# Docking two helices onto a greasy, lysine-lined groove

Some protein surfaces ask for two things at once. This one offers oily side chains that want to be shielded from water, and beside them lysines whose positive charges want a partner. A binder must cover the first without mishandling the second.

The target is a recombinase domain-containing protein from bacteria. The binder is a 67-residue minibinder, a bundle of three helices.

Target sequence: MKLPYGYVLAGEEIIVHEGKADVVRSIFEYYLVGASLGKIVDMLFAKSIPSPTGNPKWTRAAVDKLLTNKKYIPIVGMKVYLDTQFEKGHRCNVDYDKAGHPRKSTRYQSSSIEME

Starting binder sequence: DIEEEIMRLFAELEELSPEVAEEMSQAYLNYLIELDDDETEEGREEARRGLRKLAERIREILEEMKQ

A model of the two together, with the target as the first chain:
Amino acid sequence: MKLPYGYVLAGEEIIVHEGKADVVRSIFEYYLVGASLGKIVDMLFAKSIPSPTGNPKWTRAAVDKLLTNKKYIPIVGMKVYLDTQFEKGHRCNVDYDKAGHPRKSTRYQSSSIEME
Amino acid sequence: DIEEEIMRLFAELEELSPEVAEEMSQAYLNYLIELDDDETEEGREEARRGLRKLAERIREILEEMKQ
């Protein structure tokens, strides 16, 4: 079993690693206030926060994968997760339904930093 | 679709009581991990049954809160 970043085993129980959970919350918050994936990577690097694999710098793909991972709903809450999927669809011109699944976009409305 | 349904139920529960939603999110996490880790369709279906049971519990809680 491989645990997502932010979770650790305590015996046989999966618990939240508080420090890493704060990093996860920050990533979602930065994204929702308009930061690009690259900006988030730069902010994490500036704070000396290593990637889940131990590299000094996160990749954009790793940040993107984190933002779409339903396993972070317990850390950030359902509203933050769903708002994030909606914002990702807006930036990528791909609609997400309220359950966080991608589907073909039928409308586009810019409301972000617009770094598509 | 149980994945869409349970997310809708959690969103509603979180709106009414963030504390209860947080308590129940542990079971949700465990089932999500089981869905990803299980290589058999039987194991994945068992995890989906767990999600259905969790959804039923959430519905019962929501019904109580809306009285």

Structures and binding effects alike are computed here, never measured, so every gain or loss below is a prediction.

The target's greasy surface includes Y7, I14, P74 and M78, with K70 and K71 close by. In the starting model, binder helix 1 lays M7 and F10 against M78, while E3 pairs with K70. Binder helix 2 brings L29, L32 and I33, and its D36 forms a salt bridge with K71. Each mutant below is compared with the parent, meaning the best design so far.

## Q26->M

**Problem:** Would you expect Q26->M, in binder helix 2, to loosen this binder's predicted hold on the target?

**Solution:** No, it is predicted to tighten it, and by a large margin. In the parent, the Q26 side chain hydrogen-bonds to the backbone of the target's I14. M26 gives up that bond and lies against I14 and P74 instead. A likely reason is that a flexible, nonpolar side chain suits these oily neighbors better than a polar one. M26 joins the parent.

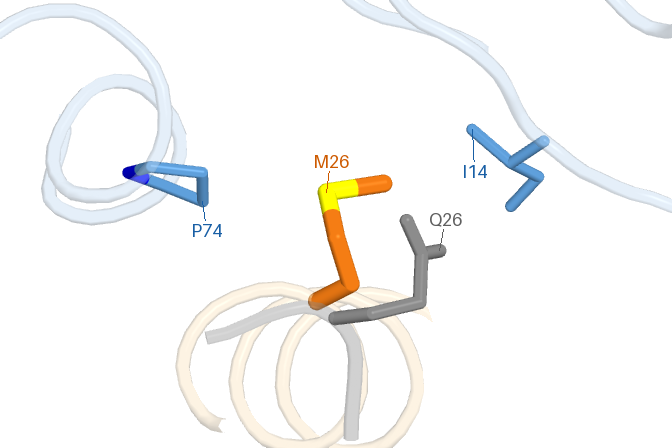
Q26->M beside the target's I14 and P74, with the old side chain in gray, the new one in orange and the target's residues in blue. Each close-up shows one of several predicted models, with close polar atoms joined by dashes; a bond that most other predictions lack is treated as absent in the text.

## Y28->L + D36->K

**Problem:** Explain whether the Y28->L + D36->K mutant, with both edits in binder helix 2, is predicted to gain or lose affinity compared with the parent.

**Solution:** It is predicted to lose affinity, heavily. In the parent, Y28 lightly touches the target's K70, I73 and M78, and D36 holds a salt bridge with K71. For the mutant, the model settles on no reliable pose, so there are no new contacts to read. Placing a positive charge where D36 met a lysine probably hurts, but this pair alone cannot show how much each edit costs. The parent stays.

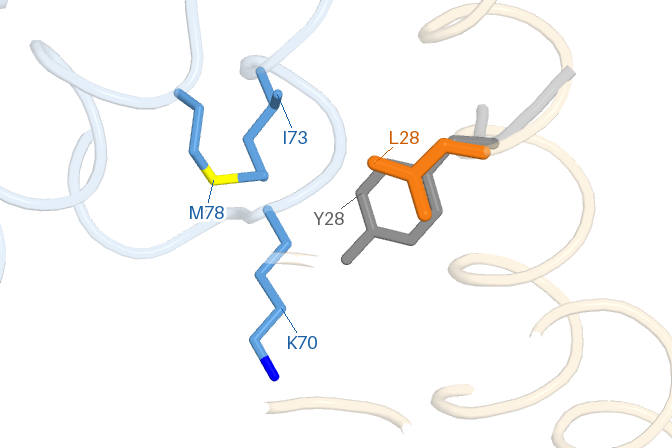
Y28->L near the target's K70, I73 and M78.

## A11->S + L32->V

**Problem:** Is the A11->S + L32->V mutant, with one edit in each of the two docking helices, predicted to bind worse than the parent?

**Solution:** Yes, it is predicted to be worse. Residue 11 grazes the target's M78 and L82 before and after. Residue 32 keeps its packing against K70 and K71, and M26 and I33 even pick up contacts with Y7 and M1. The contact list therefore doesn't explain the loss. Valine's shorter side chain may fill the space less well, though the two edits aren't separated here. Neither is kept.

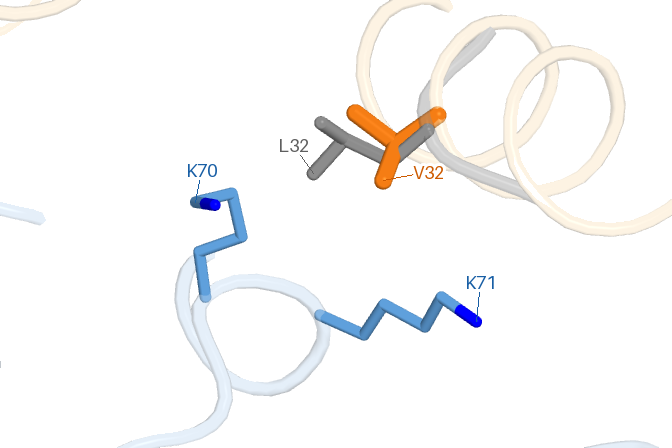
L32->V against the target's K70 and K71.

## A11->S + A27->K + E60->R + E64->R

**Problem:** How is the predicted favorability of binding affected by A11->S in helix 1, A27->K in helix 2, and E60->R + E64->R in helix 3?

**Solution:** It goes up, according to the prediction. Yet S11 touches M78 and L82 as lightly as A11 did, and the other three positions have no steady contact with the target in either design. Nearby, M26 now reaches Y7 and L29 reaches P74. The new side chains don't explain the gain directly, and nothing here says which of them matters. All four edits enter the parent.

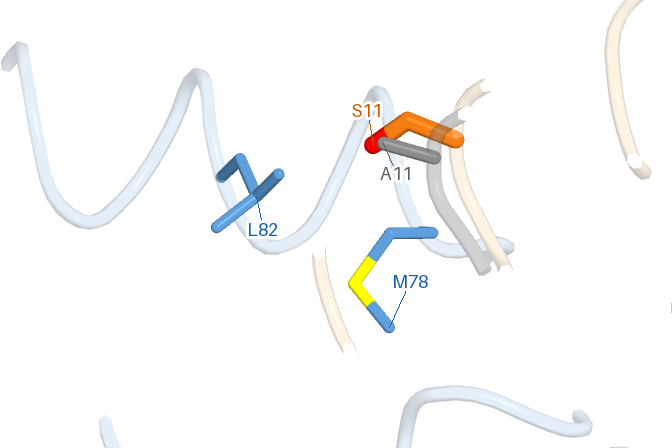
A11->S near the target's M78 and L82.

## F10->V + S25->H

**Problem:** Could you advise whether F10->V in helix 1, together with S25->H in helix 2, weakens or strengthens this binder's predicted grip?

**Solution:** It weakens it, with a large predicted loss. In the parent, F10 covers the target's M78 and S25 sits against P74. The mutant yields no trustworthy pose, so the fate of those contacts is unknown. Histidine is much bulkier than serine and valine much smaller than phenylalanine, so either change could plausibly upset the fit. The parent keeps F10 and S25.

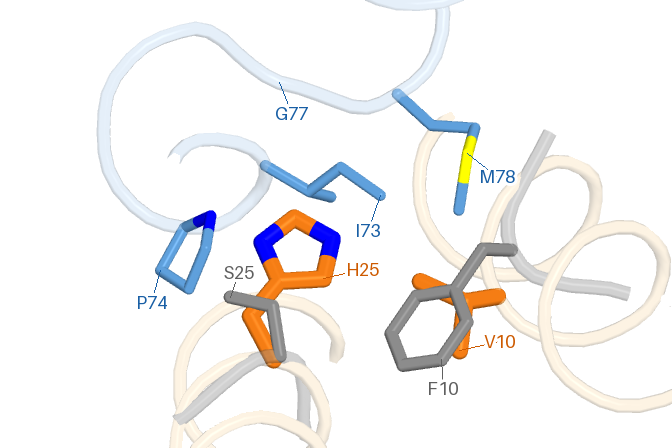
F10->V and S25->H, with the target's P74 and M78 among the residues drawn.

## L29->I

**Problem:** Would you expect L29->I, in the middle of binder helix 2, to loosen the predicted hold on the target?

**Solution:** Yes, it is predicted to loosen it greatly. L29 packs against the target's Y7, K71 and P74; I29 keeps Y7 and K71 but loses P74. The two side chains are equally greasy and equal in size, differing only in where they branch. That suggests shape matters at this position, though one lost contact seems a thin explanation for so large an effect. L29 remains.

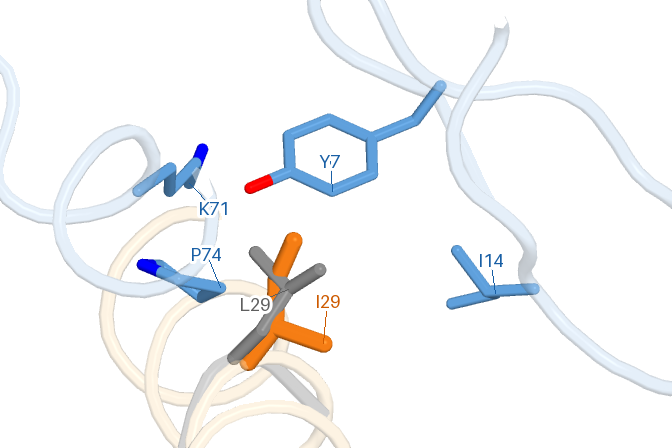
L29->I among the target's Y7, K71 and P74.

## S11->R + L29->I

**Problem:** Explain whether the S11->R + L29->I mutant is predicted to gain or lose affinity compared with the parent.

**Solution:** It is predicted to lose affinity, again by a wide margin. R11 makes more contact than S11, lying against M78, K79 and L82, but it also brings a positive charge close to the positive K79. This time I29 retains Y7, K71 and P74, so losing P74 cannot be the general reason isoleucine fares badly here. Its different branching remains a possible cause, and the arginine's share is unresolved. The parent is unchanged.

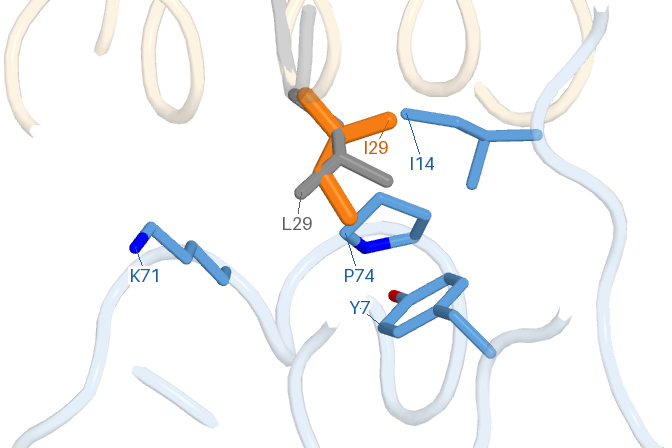
L29->I, this time modelled alongside S11->R, near the target's Y7, K71 and P74.

## F10->L + S25->A

**Problem:** Is the F10->L + S25->A mutant, with edits in helices 1 and 2, predicted to bind worse than the parent?

**Solution:** No, it is predicted to be better. L10 still packs on the target's M78, as F10 did. A25 keeps the contact with P74 and adds I73. Removing serine's hydroxyl probably suits this nonpolar spot, although the gain belongs to the pair and can't be divided between them. L10 and A25 both carry forward.

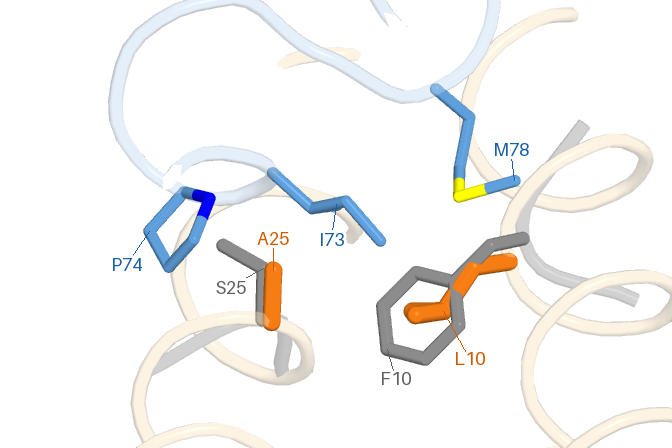
F10->L and S25->A facing the target's M78, I73 and P74.

## Y28->W + L29->A

**Problem:** How is the predicted favorability of binding affected by Y28->W + L29->A, two neighboring edits in binder helix 2?

**Solution:** It goes down sharply in the prediction. W28 packs firmly on the target's K70 and I73, where Y28 only brushed them. A29, however, keeps P74 alone, giving up Y7 and K71. The likeliest reading is that alanine is too short to fill leucine's place, and that the larger ring next door doesn't compensate. Tryptophan's own effect stays unknown. The parent keeps Y28 and L29.

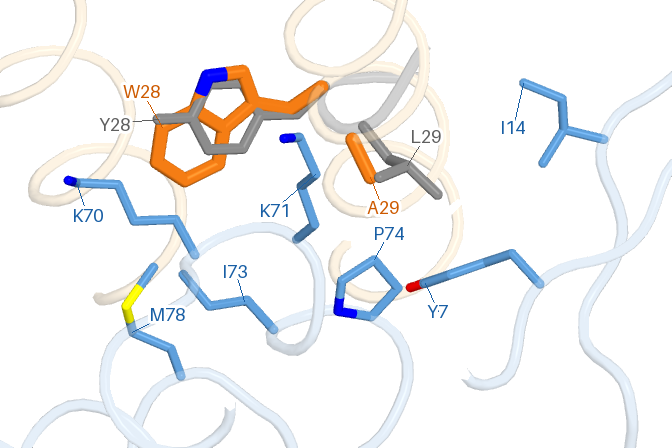
Y28->W and L29->A, with the target's Y7, K70, K71, I73 and P74 among the residues drawn.

## S11->V + N30->I

**Problem:** Could you advise whether S11->V in helix 1 plus N30->I in helix 2 weakens or strengthens the predicted grip on the target?

**Solution:** It weakens it, the model predicts. V11 packs on the target's M78, which S11 only grazed, and residue 30 touches I14 lightly in both designs. On contacts alone this mutant looks no poorer, so they don't account for the loss. Both edits swap a polar side chain for a greasy one, and at such lightly touching positions that may bring little reward. S11 and N30 stay.

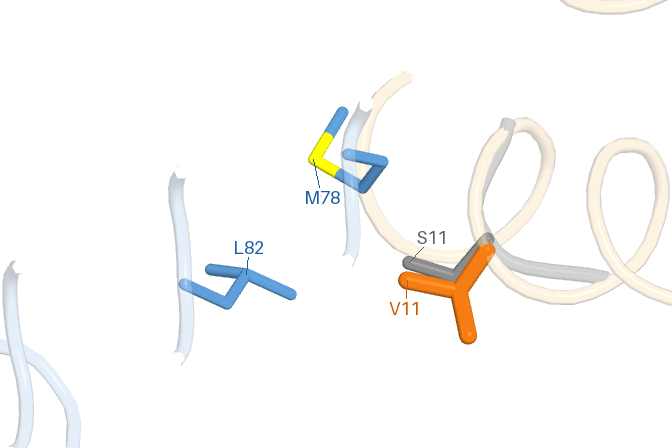
S11->V near the target's M78 and L82.

## A25->S + L29->G

**Problem:** Would you expect A25->S + L29->G, both in binder helix 2, to loosen the predicted hold on the target?

**Solution:** Yes, and the predicted loosening is large. The parent has A25 against I73 and P74, and L29 against Y7, K71 and P74. The mutant gives no dependable pose. Glycine has no side chain to replace leucine's and also makes helices more flexible, so L29->G is a plausible main culprit, but the pair doesn't prove it. The parent holds.

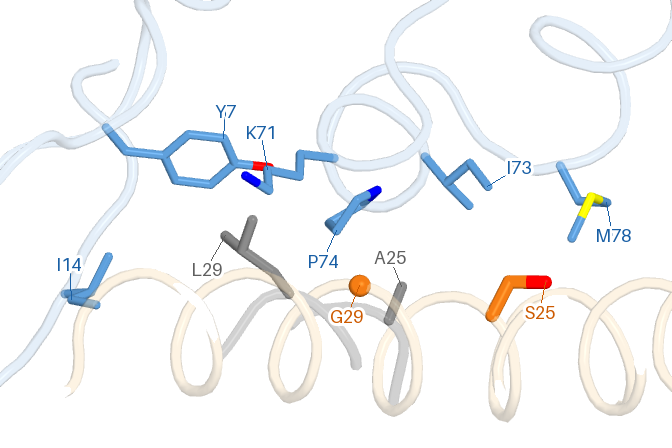
A25->S and L29->G, with the target's Y7, K71, I73 and P74 among the residues drawn.

## E3->Q + D38->A

**Problem:** Explain whether E3->Q in helix 1, with D38->A in the loop after helix 2, is predicted to gain or lose affinity compared with the parent.

**Solution:** It is predicted to gain affinity. E3 forms a salt bridge with the target's K70; Q3, which carries no charge, keeps a hydrogen bond to the same lysine. Residue 38 has no steady target contact either way. The contacts don't explain why giving up a charge pair should help, and the two edits aren't told apart. They do show that a neutral polar side chain can still engage K70. Both edits join the parent.

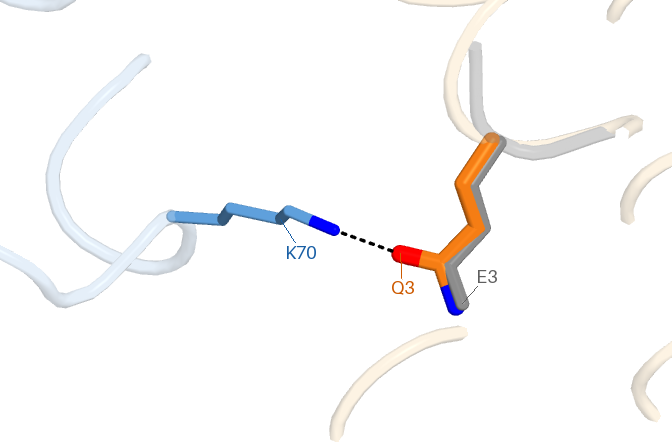
E3->Q beside the target's K70.

## L32->M + I33->Y

**Problem:** Is the L32->M + I33->Y mutant, edited at two adjacent positions in helix 2, predicted to bind worse than the parent?

**Solution:** Yes, it is predicted to be far worse. M32 still packs on the target's K70 and K71. Y33 keeps M1 and gains L3 and I14, but loses K71, while A25 loses I73. Tyrosine is larger than isoleucine and carries a polar hydroxyl, so it may disturb the fit around it. Which edit costs more is not known. L32 and I33 are retained.

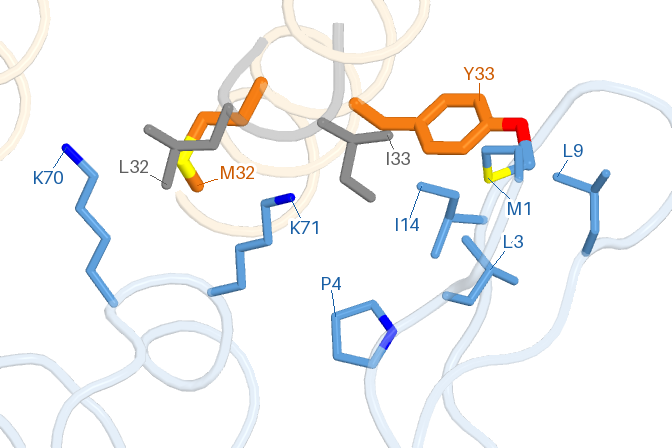
L32->M and I33->Y, with the target's M1, L3, I14, K70 and K71 among the residues drawn.

## A25->G

**Problem:** How is the predicted favorability of binding affected by A25->G, a single edit in helix 2?

**Solution:** It goes down in the prediction. A25 packs on the target's I73 and P74; G25 only skims P74, and L29 loses its own contact with P74. New contacts from M7 to Y81 and from M26 to V16 don't make up for this. Losing even a single methyl group seems to matter here, and glycine's flexibility may add to the cost. A25 stays.

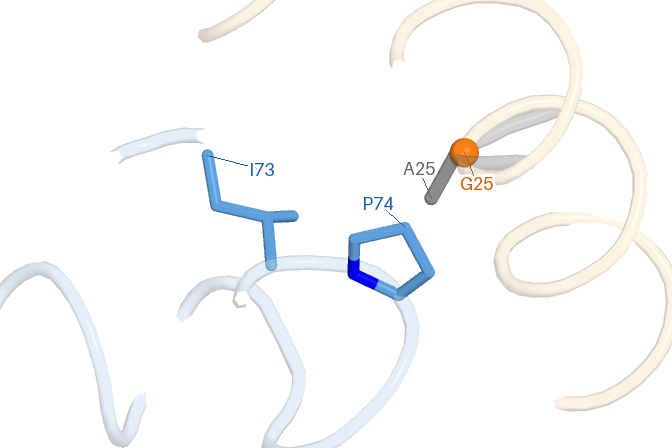
A25->G near the target's I73 and P74.

## A25->I

**Problem:** Could you advise whether A25->I weakens or strengthens this binder's predicted grip?

**Solution:** It weakens it, by a large predicted margin. I25 touches more than A25 does, adding M78 to I73 and P74. Elsewhere, though, E14 loses its packing on G77 and M26 loses Y7. The probable explanation is bulk: the larger side chain wins local contact at the expense of its neighbors. The parent keeps alanine.

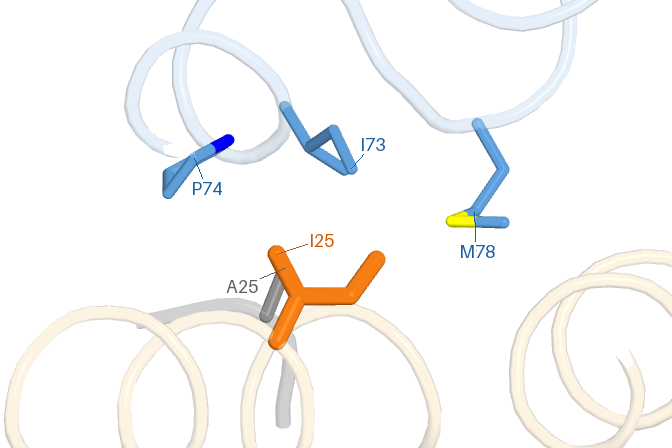
A25->I against the target's I73, P74 and M78.

## D37->E

**Problem:** Would you expect D37->E, near the end of binder helix 2, to loosen the predicted hold on the target?

**Solution:** No, the predicted hold is essentially unchanged. D37 packs on the target's M1, whereas E37 touches M1 and K2 only lightly. Both side chains are negatively charged and differ by one carbon in length, which fits so small an effect. With no clear gain, D37 stays in the parent.

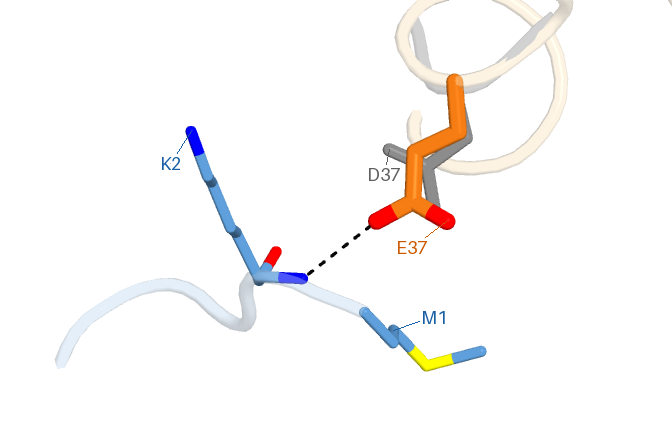
D37->E near the target's M1 and K2.

## D36->K

**Problem:** Explain whether the D36->K mutant, now with no companion edit, is predicted to gain or lose affinity compared with the parent.

**Solution:** It is predicted to lose affinity, by a large margin. D36 forms a salt bridge with the target's K71, and the mutant again has no reliable pose. The simplest inference is charge: lysine cannot replace that attraction and would set positive against positive. This edit is damaging by itself, so it could account for much of the earlier loss alongside Y28->L. D36 remains.

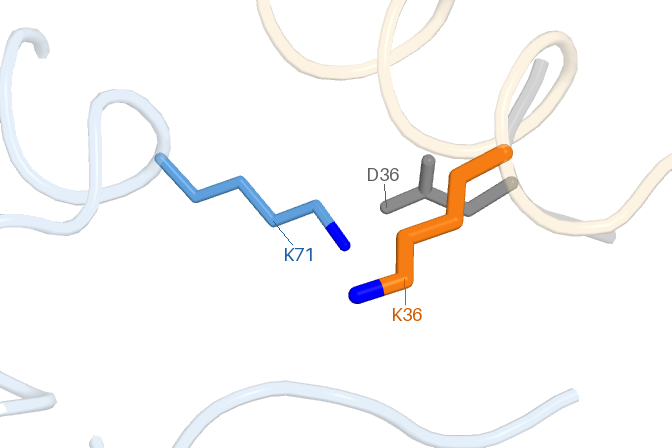
D36->K near the target's K71, with the mutant laid onto the earlier design's pose.

## M26->F + L29->F

**Problem:** Is the M26->F + L29->F mutant, with two aromatic edits in helix 2, predicted to bind worse than the parent?

**Solution:** Yes, it is predicted to be worse. F26 trades I14 for V16 while keeping Y7 and P74. F29 keeps all of L29's contacts and adds P4 and I14. More contact does not bring a better prediction here, perhaps because two bulky, rigid rings fit less comfortably than flexible chains. The pair leaves the blame undivided, and M26 and L29 stay.

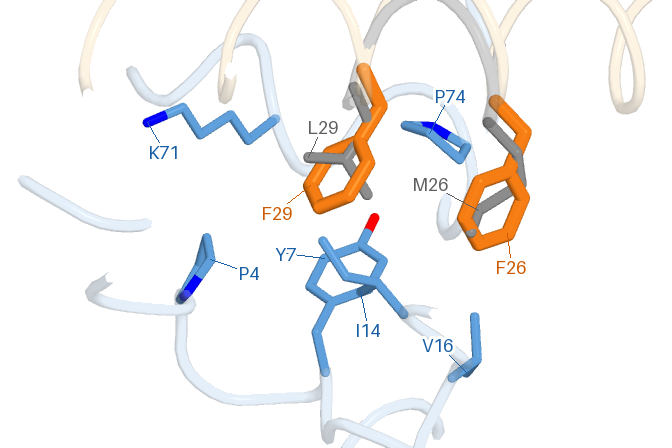
M26->F and L29->F, with the target's P4, Y7, I14, V16, K71 and P74 drawn.

## The best design

The last parent is the overall best, and it is predicted to bind far better than the starting design. It carries Q26->M, A11->S, A27->K, E60->R, E64->R, F10->L, S25->A, E3->Q and D38->A.

Final binder sequence: DIQEEIMRLLSELEELSPEVAEEMAMKYLNYLIELDDAETEEGREEARRGLRKLAERIRRILERMKQ

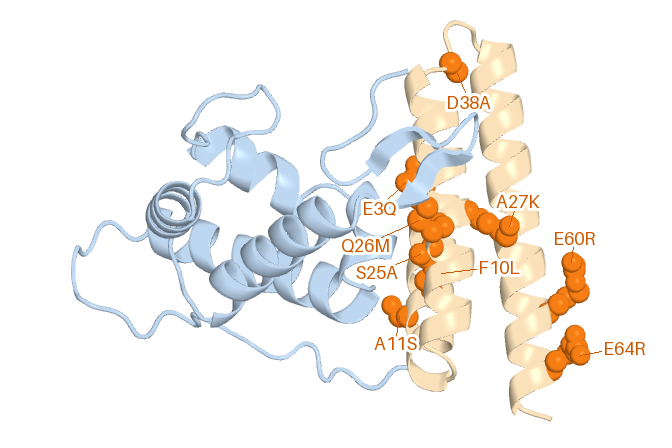
The whole final complex, with the target in pale blue, the binder in pale orange and the side chains that differ from the start as orange spheres.

## What this target wants from a binder

The predictions favor a binder whose second helix fits closely over the target's Y7, I14, I73 and P74. Position 29 wants leucine: isoleucine fails by itself, and mutants carrying alanine, glycine or phenylalanine there also lose, though alongside other edits. Position 26 wants methionine, clearly better than glutamine. Position 25 wants something small and nonpolar. Alanine beats both glycine and isoleucine in single edits, while its advantage over serine rests on paired edits.

Near the lysines, keep a negative charge at position 36 to meet K71, and avoid a positive one. Position 37 tolerates either acid. At position 3, glutamine can hold K70 without a charge, though its benefit isn't isolated. L32 and I33 are best left alone, since the paired edits that touched them lost.

On helix 1, leucine at position 10 covers M78 well, and serine at position 11 is a safe choice, with valine and arginine appearing only in losing pairs. Above all, don't count contacts as though each were a gain: several mutants touch more of the target and are still predicted to bind it less well.